Client: What chemical problem does this site on YrbL, the PhoP regulatory network protein from Aliishimia ponticola, pose for a binder?

Consultant: It mixes exposed aromatic and aliphatic side chains with charges of both signs. A binder has to cover the greasy patches while finding partners for the polar groups it takes away from water.

Client: I have a 72-residue minibinder, and every mutation I ask about is in that chain.

The target sequence: MRPMRVRPGRCKSVVNDLERIYFGKMDGATQMQQGAQTICLDTADKIRSGAGAMVFWHPNQPGSLIKITRPPAKKSFQWLRHLFESRRRRFGAMYLSLVELEEYMLGVSRKGEVPPFMPEFRGVVQTNLGPGLVFEAIQGPTGDVAETVLEYAQREGMTPQLQDALYQLFSQIAEWRLVAWDINPKNIVVVPGEGGSLSLFLVDGLGERTFIRVLSMSDKAFRRDLDAKLEVLTGQIHKAAQAS

The starting binder: MEKQKFRVIVRPSKTGGYSVVLVKEGDEDDFPKVLGGFDEDITDEEILLLAREAAVMKYGLDPEEVELTIER

Consultant: Every structure here is a model, so every binding outcome is a prediction, not a measurement. Each trial is compared with the current lead, initially your starting binder.

Client: Does predicted binding go down after F31L+P63V?

Consultant: Yes, sharply. In the lead, loop residue F31 rests against the target's L150, N184, P185, K186 and Q236, while P63, in another loop, meets its K75, S76 and F77. The variant has no reliable pose. Losing the broad aromatic ring or the rigid proline could be responsible.

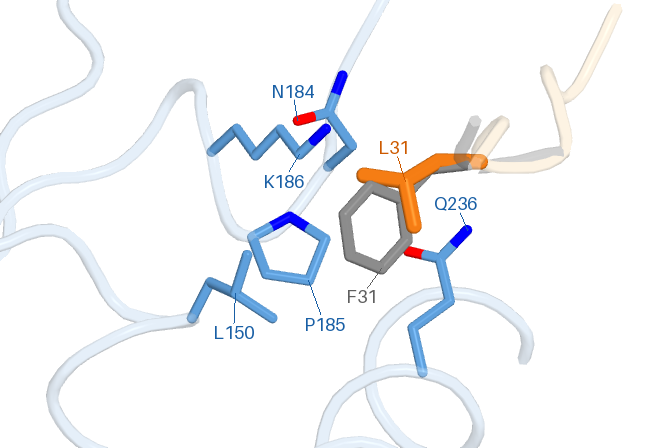
F31L beside the target's L150, N184, P185, K186 and Q236, with the old side chain gray, the new one orange and target residues blue. Throughout, dashed lines are the polar contacts of just the one model drawn; the text counts only contacts that most of the models share.

Client: Up, down or flat: expected binding after G37Q?

Consultant: Far down. G37, in the binder's third strand, just grazes the target's R224, D225 and A228. With glutamine, the complex cannot be modelled with confidence. Probably the strand lies too near that helix to fit a long side chain.

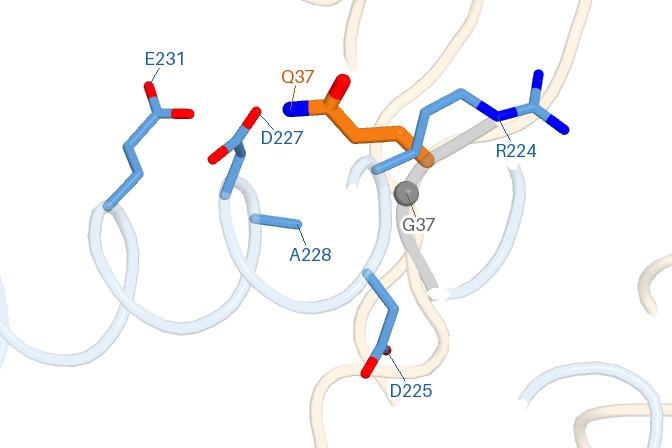
G37Q with the target's R224, D225, D227, A228 and E231.

Client: Evaluate V34L: a better, worse or equivalent binder?

Consultant: Predicted worse. On the same strand, V34 nestles against the target's A228, K229 and V232. Leucine loses V232, and the binder's E53 lets go of target F211, although backbone hydrogen bonds form to target Q236 and D225. Compact, beta-branched valine seems the better fit.

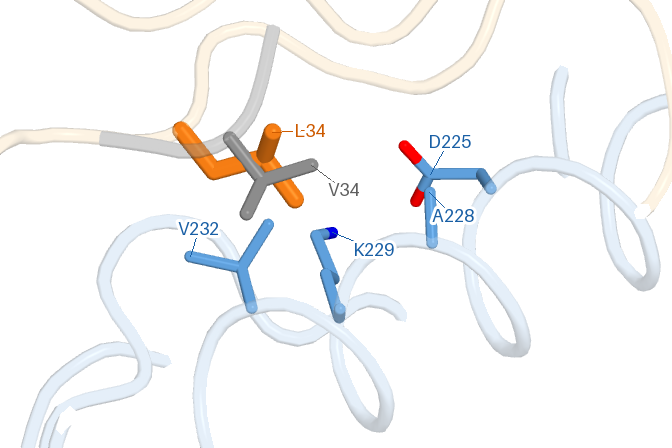
V34L with the target's D225, A228, K229 and V232.

Client: Does G36S lower predicted binding?

Consultant: Yes, it does. This third-strand glycine skims the target's D225 and A228. Serine also brushes its L215 and A221, but gains no hydrogen bond. The hydroxyl may take up scarce room without finding a partner.

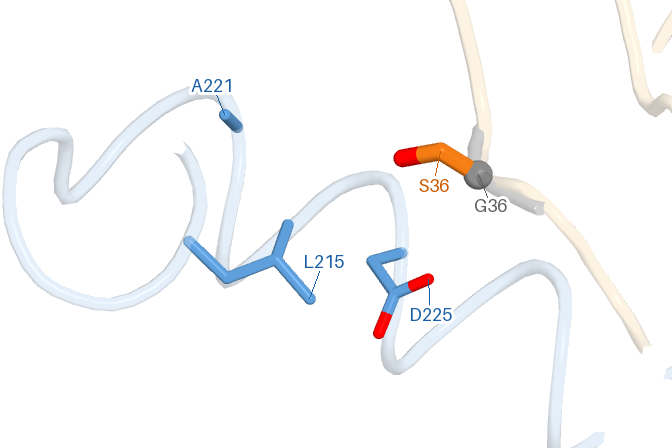
G36S with the target's L215, A221 and D225.

Client: Which way does the prediction move with I70L?

Consultant: Up, so this becomes the current lead. Position 70 is in the binder's fourth strand, and neither residue makes lasting contact with the target. The interface offers no explanation, though an effect on the binder's own packing is possible.

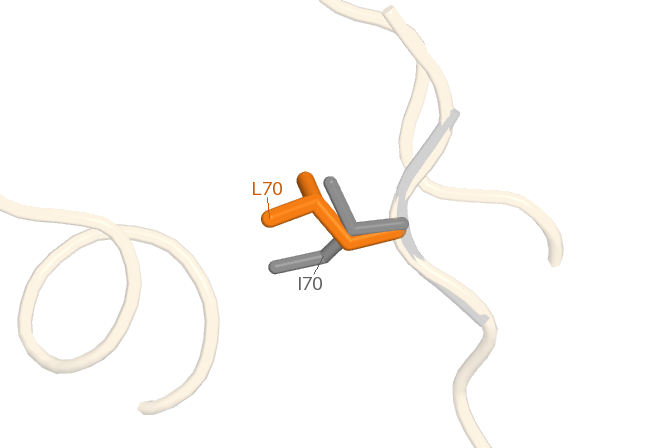
I70L, with no target residue near enough to draw.

Client: How does E53D rate: better, worse or equivalent?

Consultant: About equivalent in the model, so E53 stays. From the binder's helix, it touches the target's F77, T210 and F211 and hydrogen-bonds to the F211 backbone. The shorter aspartate gives up F77 but adds a hydrogen bond to the target's I212 backbone. Either acid appears able to engage this loop.

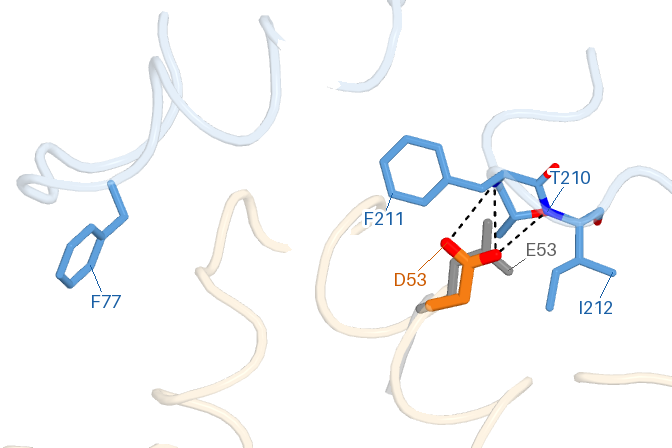
E53D with the target's F77, T210, F211 and I212.

Client: Is binding expected to fall with K33E?

Consultant: Yes, steeply. K33, on the third strand, lies against the target's W181 and D182 and hydrogen-bonds to the W181 backbone, despite the like charge of target K229 nearby. Glutamate forms a salt bridge with target R209, but loses that hydrogen bond and D182. The pose moves, and the binder's S13 and K14 release target E231. An acid near D182 is plausibly repelled.

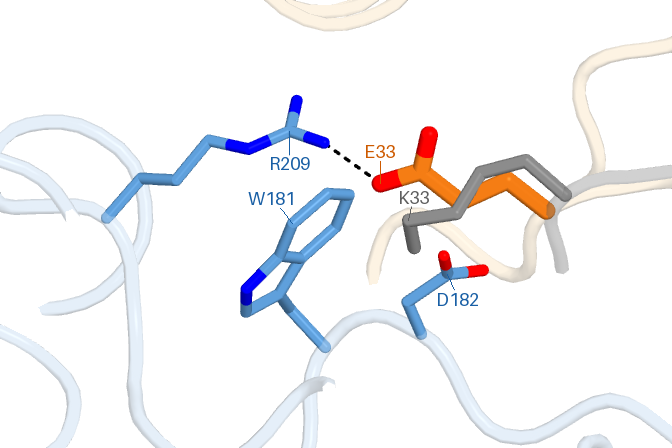
K33E with the target's W181, D182 and R209.

Client: Up, down or flat for G37A?

Consultant: Predicted down. Alanine presses on the target's R224, which glycine only grazed, and the binder's S13 and K14 lose their hold on target E231. Taken with the glutamine result, this suggests that even a methyl group crowds the strand here.

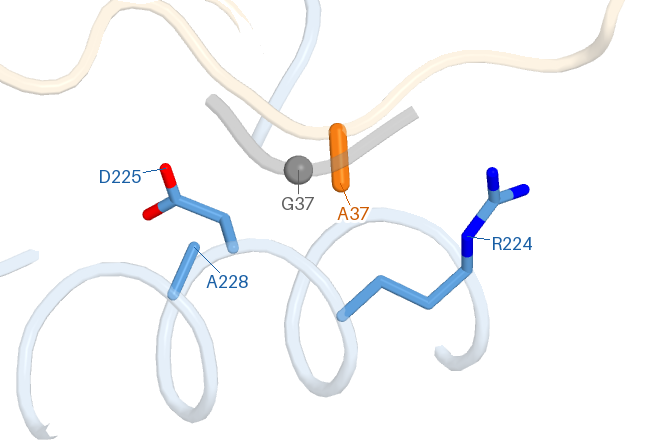
G37A with the target's R224, D225 and A228.

Client: Is K33F better, worse or equivalent?

Consultant: Roughly equivalent by prediction, so lysine stays. Phenylalanine still covers the target's W181 and D182, without lysine's hydrogen bond, and the binder's P32 gains target Q236. The links to target E231 vanish here too, so their loss alone need not be costly. Position 33 seems to accept a neutral ring far more readily than an acid.

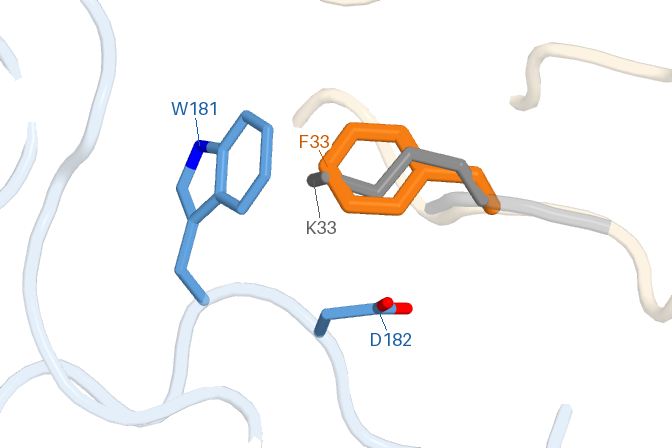
K33F with the target's W181 and D182.

Client: Does F38R+V56F weaken the modelled binding?

Consultant: Yes, it does. Strand position 38 has only glancing contact with the target's R224, before and after. In the binder's helix, V56 touches target F77, whereas phenylalanine reaches target P72, S76 and L80. The binder's R52 and E53 also lose F77. The larger ring may disturb that patch, but the arginine could contribute too.

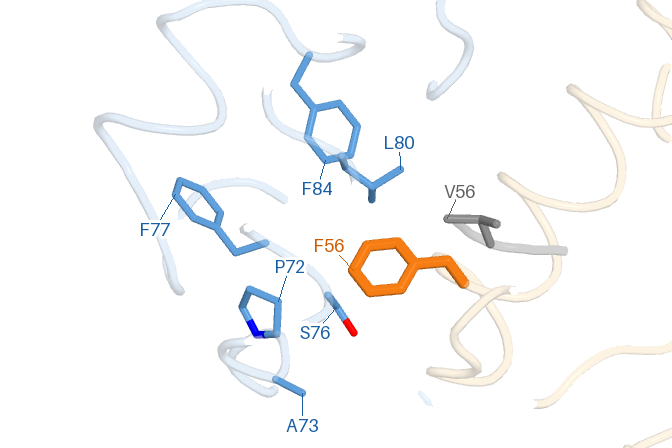
V56F with the target's P72, A73, S76, F77, L80 and F84.

Client: Where does L35V take the prediction: up, down or flat?

Consultant: Essentially flat, and the lead is unchanged. Both side chains at this third-strand position scarcely reach the target's D225. The binder's R52 and P63 lose target F77 at no evident cost. Position 35 seems to contribute little directly.

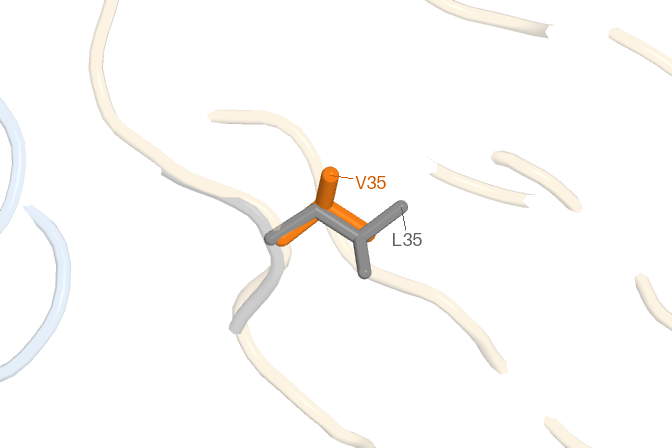
L35V, with no target residue close enough to show.

Client: Evaluate S13R+M57Q against the current lead.

Consultant: A worse binder, as modelled. On the first strand, arginine turns S13's hydrogen bond with target E231 into a salt bridge and touches target A228. However, the binder's K14 loses E231, and its T15 loses a backbone hydrogen bond to target R224. In the helix, glutamine keeps M57's contacts with target W181 and R209 and adds T210, but loses a backbone hydrogen bond to target R70. Either mutation could be at fault.

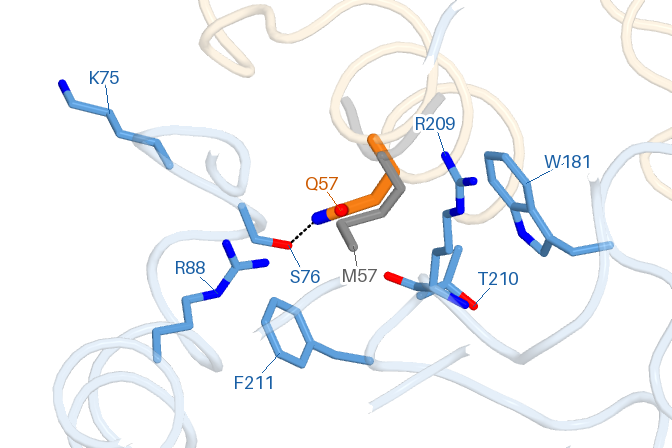
M57Q with the target's K75, S76, R88, W181, R209, T210 and F211.

Client: Does predicted binding drop after S13Q+V34K?

Consultant: Yes, by a wide margin, and no dependable pose emerges. The lead has S13 hydrogen-bonded to target E231 and V34 tucked against target A228, K229 and V232. A long, charged lysine would probably suit that snug spot beside K229 poorly, though the glutamine's share cannot be separated.

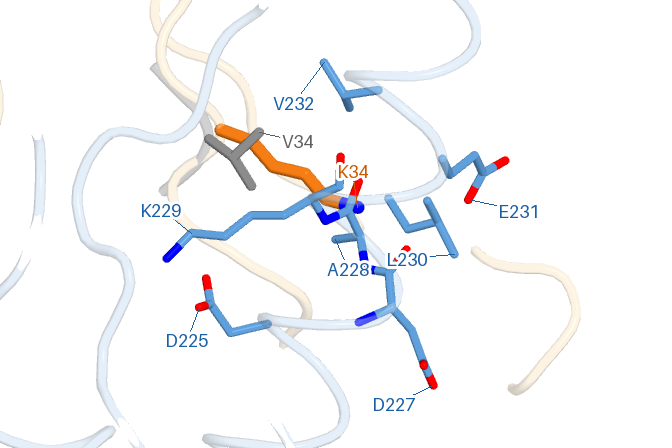
V34K, with the variant laid onto the earlier design's pose, beside the target's D225, D227, A228, K229, L230, E231 and V232.

Client: Up, down or flat after E28P+E46Q?

Consultant: Predicted up, and both mutations join the current lead. Neither glutamate has a stable target contact, nor does the new Q46 in the helix. Loop residue P28 forms a backbone hydrogen bond with target K239. The pose also shifts: the binder's R11 now pairs with target E231 as S13 and K14 leave it, while S13 and T15 make new contacts with target R224. Proline may stiffen the loop helpfully, but the credit belongs to the pair.

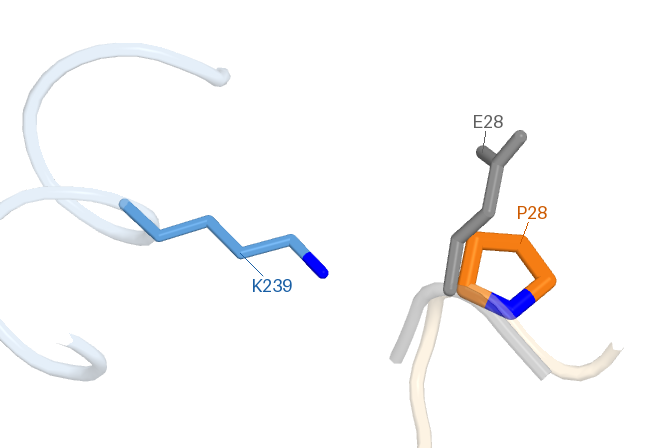
E28P, with the old binder laid onto the new pose, beside the target's K239.

Client: Would S13Y be better, worse or equivalent?

Consultant: Much worse, the prediction says. Tyrosine lies against the target's R224, as serine now does, but the binder's T15 loses its backbone hydrogen bond to R224 and its D39 loses a hydrogen bond to target S218. The bulky ring probably unsettles its polar neighbors.

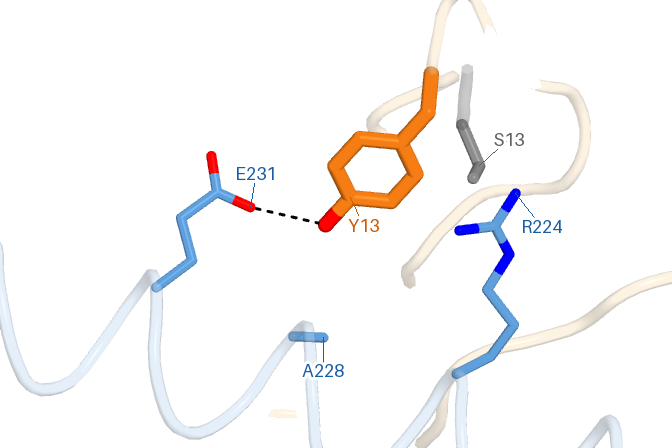
S13Y, with the old binder laid onto the new pose, beside the target's R224, A228 and E231.

Client: Does T15D reduce expected binding?

Consultant: No, it raises it, and this variant becomes the current lead. Loop residue T15 hydrogen-bonds to the target's R224, whereas aspartate forms a salt bridge with it. The binder's G16 loses its backbone bond to R224, and its F31 gains target L150. Matching the arginine with a negative charge likely outweighs the lost hydrogen bonds.

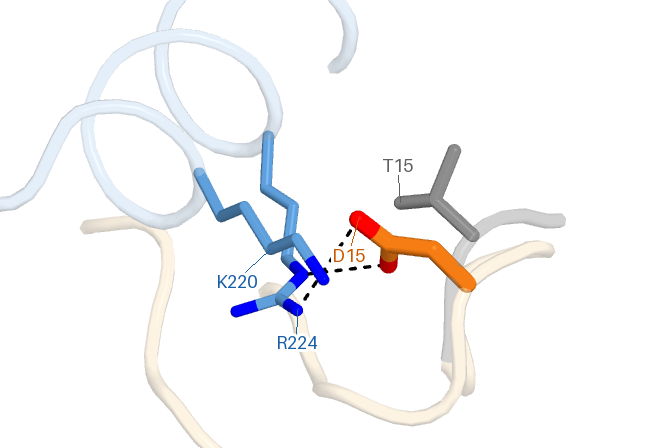
T15D with the target's K220 and R224.

Client: And D62E: up, down or flat?

Consultant: About flat in the model, so D62 stays. Either acid in this binder loop only brushes the target's K75 and S76. The extra methylene brings no salt bridge with the lysine, which may be why little changes.

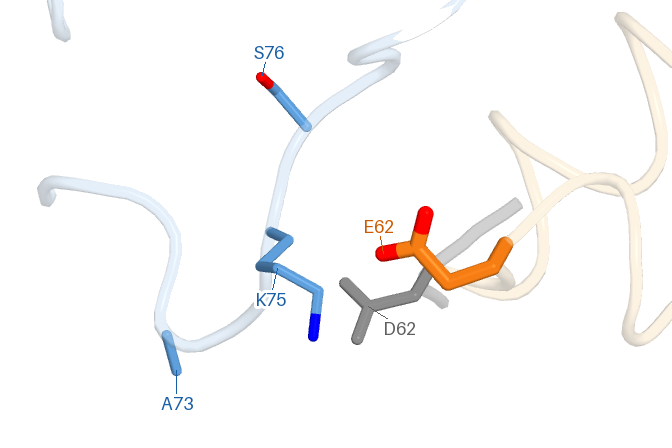
D62E with the target's A73, K75 and S76.

Client: Which design comes out best overall?

Consultant: The one carrying T15D+E28P+E46Q+I70L. Its predicted binding is far better than the starting binder's, and its interface is modelled with confidence.

Its sequence: MEKQKFRVIVRPSKDGGYSVVLVKEGDPDDFPKVLGGFDEDITDEQILLLAREAAVMKYGLDPEEVELTLER

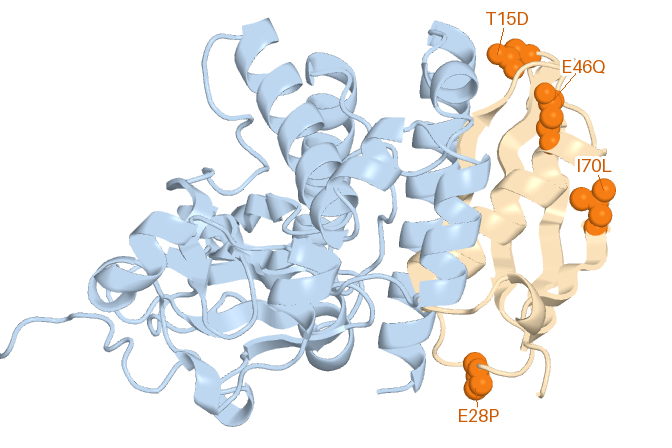
The final complex, with the target pale blue, the binder pale orange and side chains that differ from the start as orange spheres.

Client: So what does this target want from a binder?

Consultant: The predictions favor complementary charges around close packing. The binder's acidic D15 and D39 pair with target R224, its basic R11 with target E231, and its K58 with target D182. Binder position 53 takes an acid, which bonds to the target's F211 backbone and, as glutamate, pairs with target R88.

For packing, they favor keeping the binder's aromatic F31 against target L150 and P185, and compact V34 against target A228 and V232. The binder's K33 and M57 cover target W181, with phenylalanine tolerated at 33, and its P63 meets target W79. P28 with Q46 is favored too, as is L70 away from the interface.

In the binder, the predictions argue for keeping glycine at 36 and 37, and for avoiding an acid at 33, bulk at 13 and a longer side chain at 34.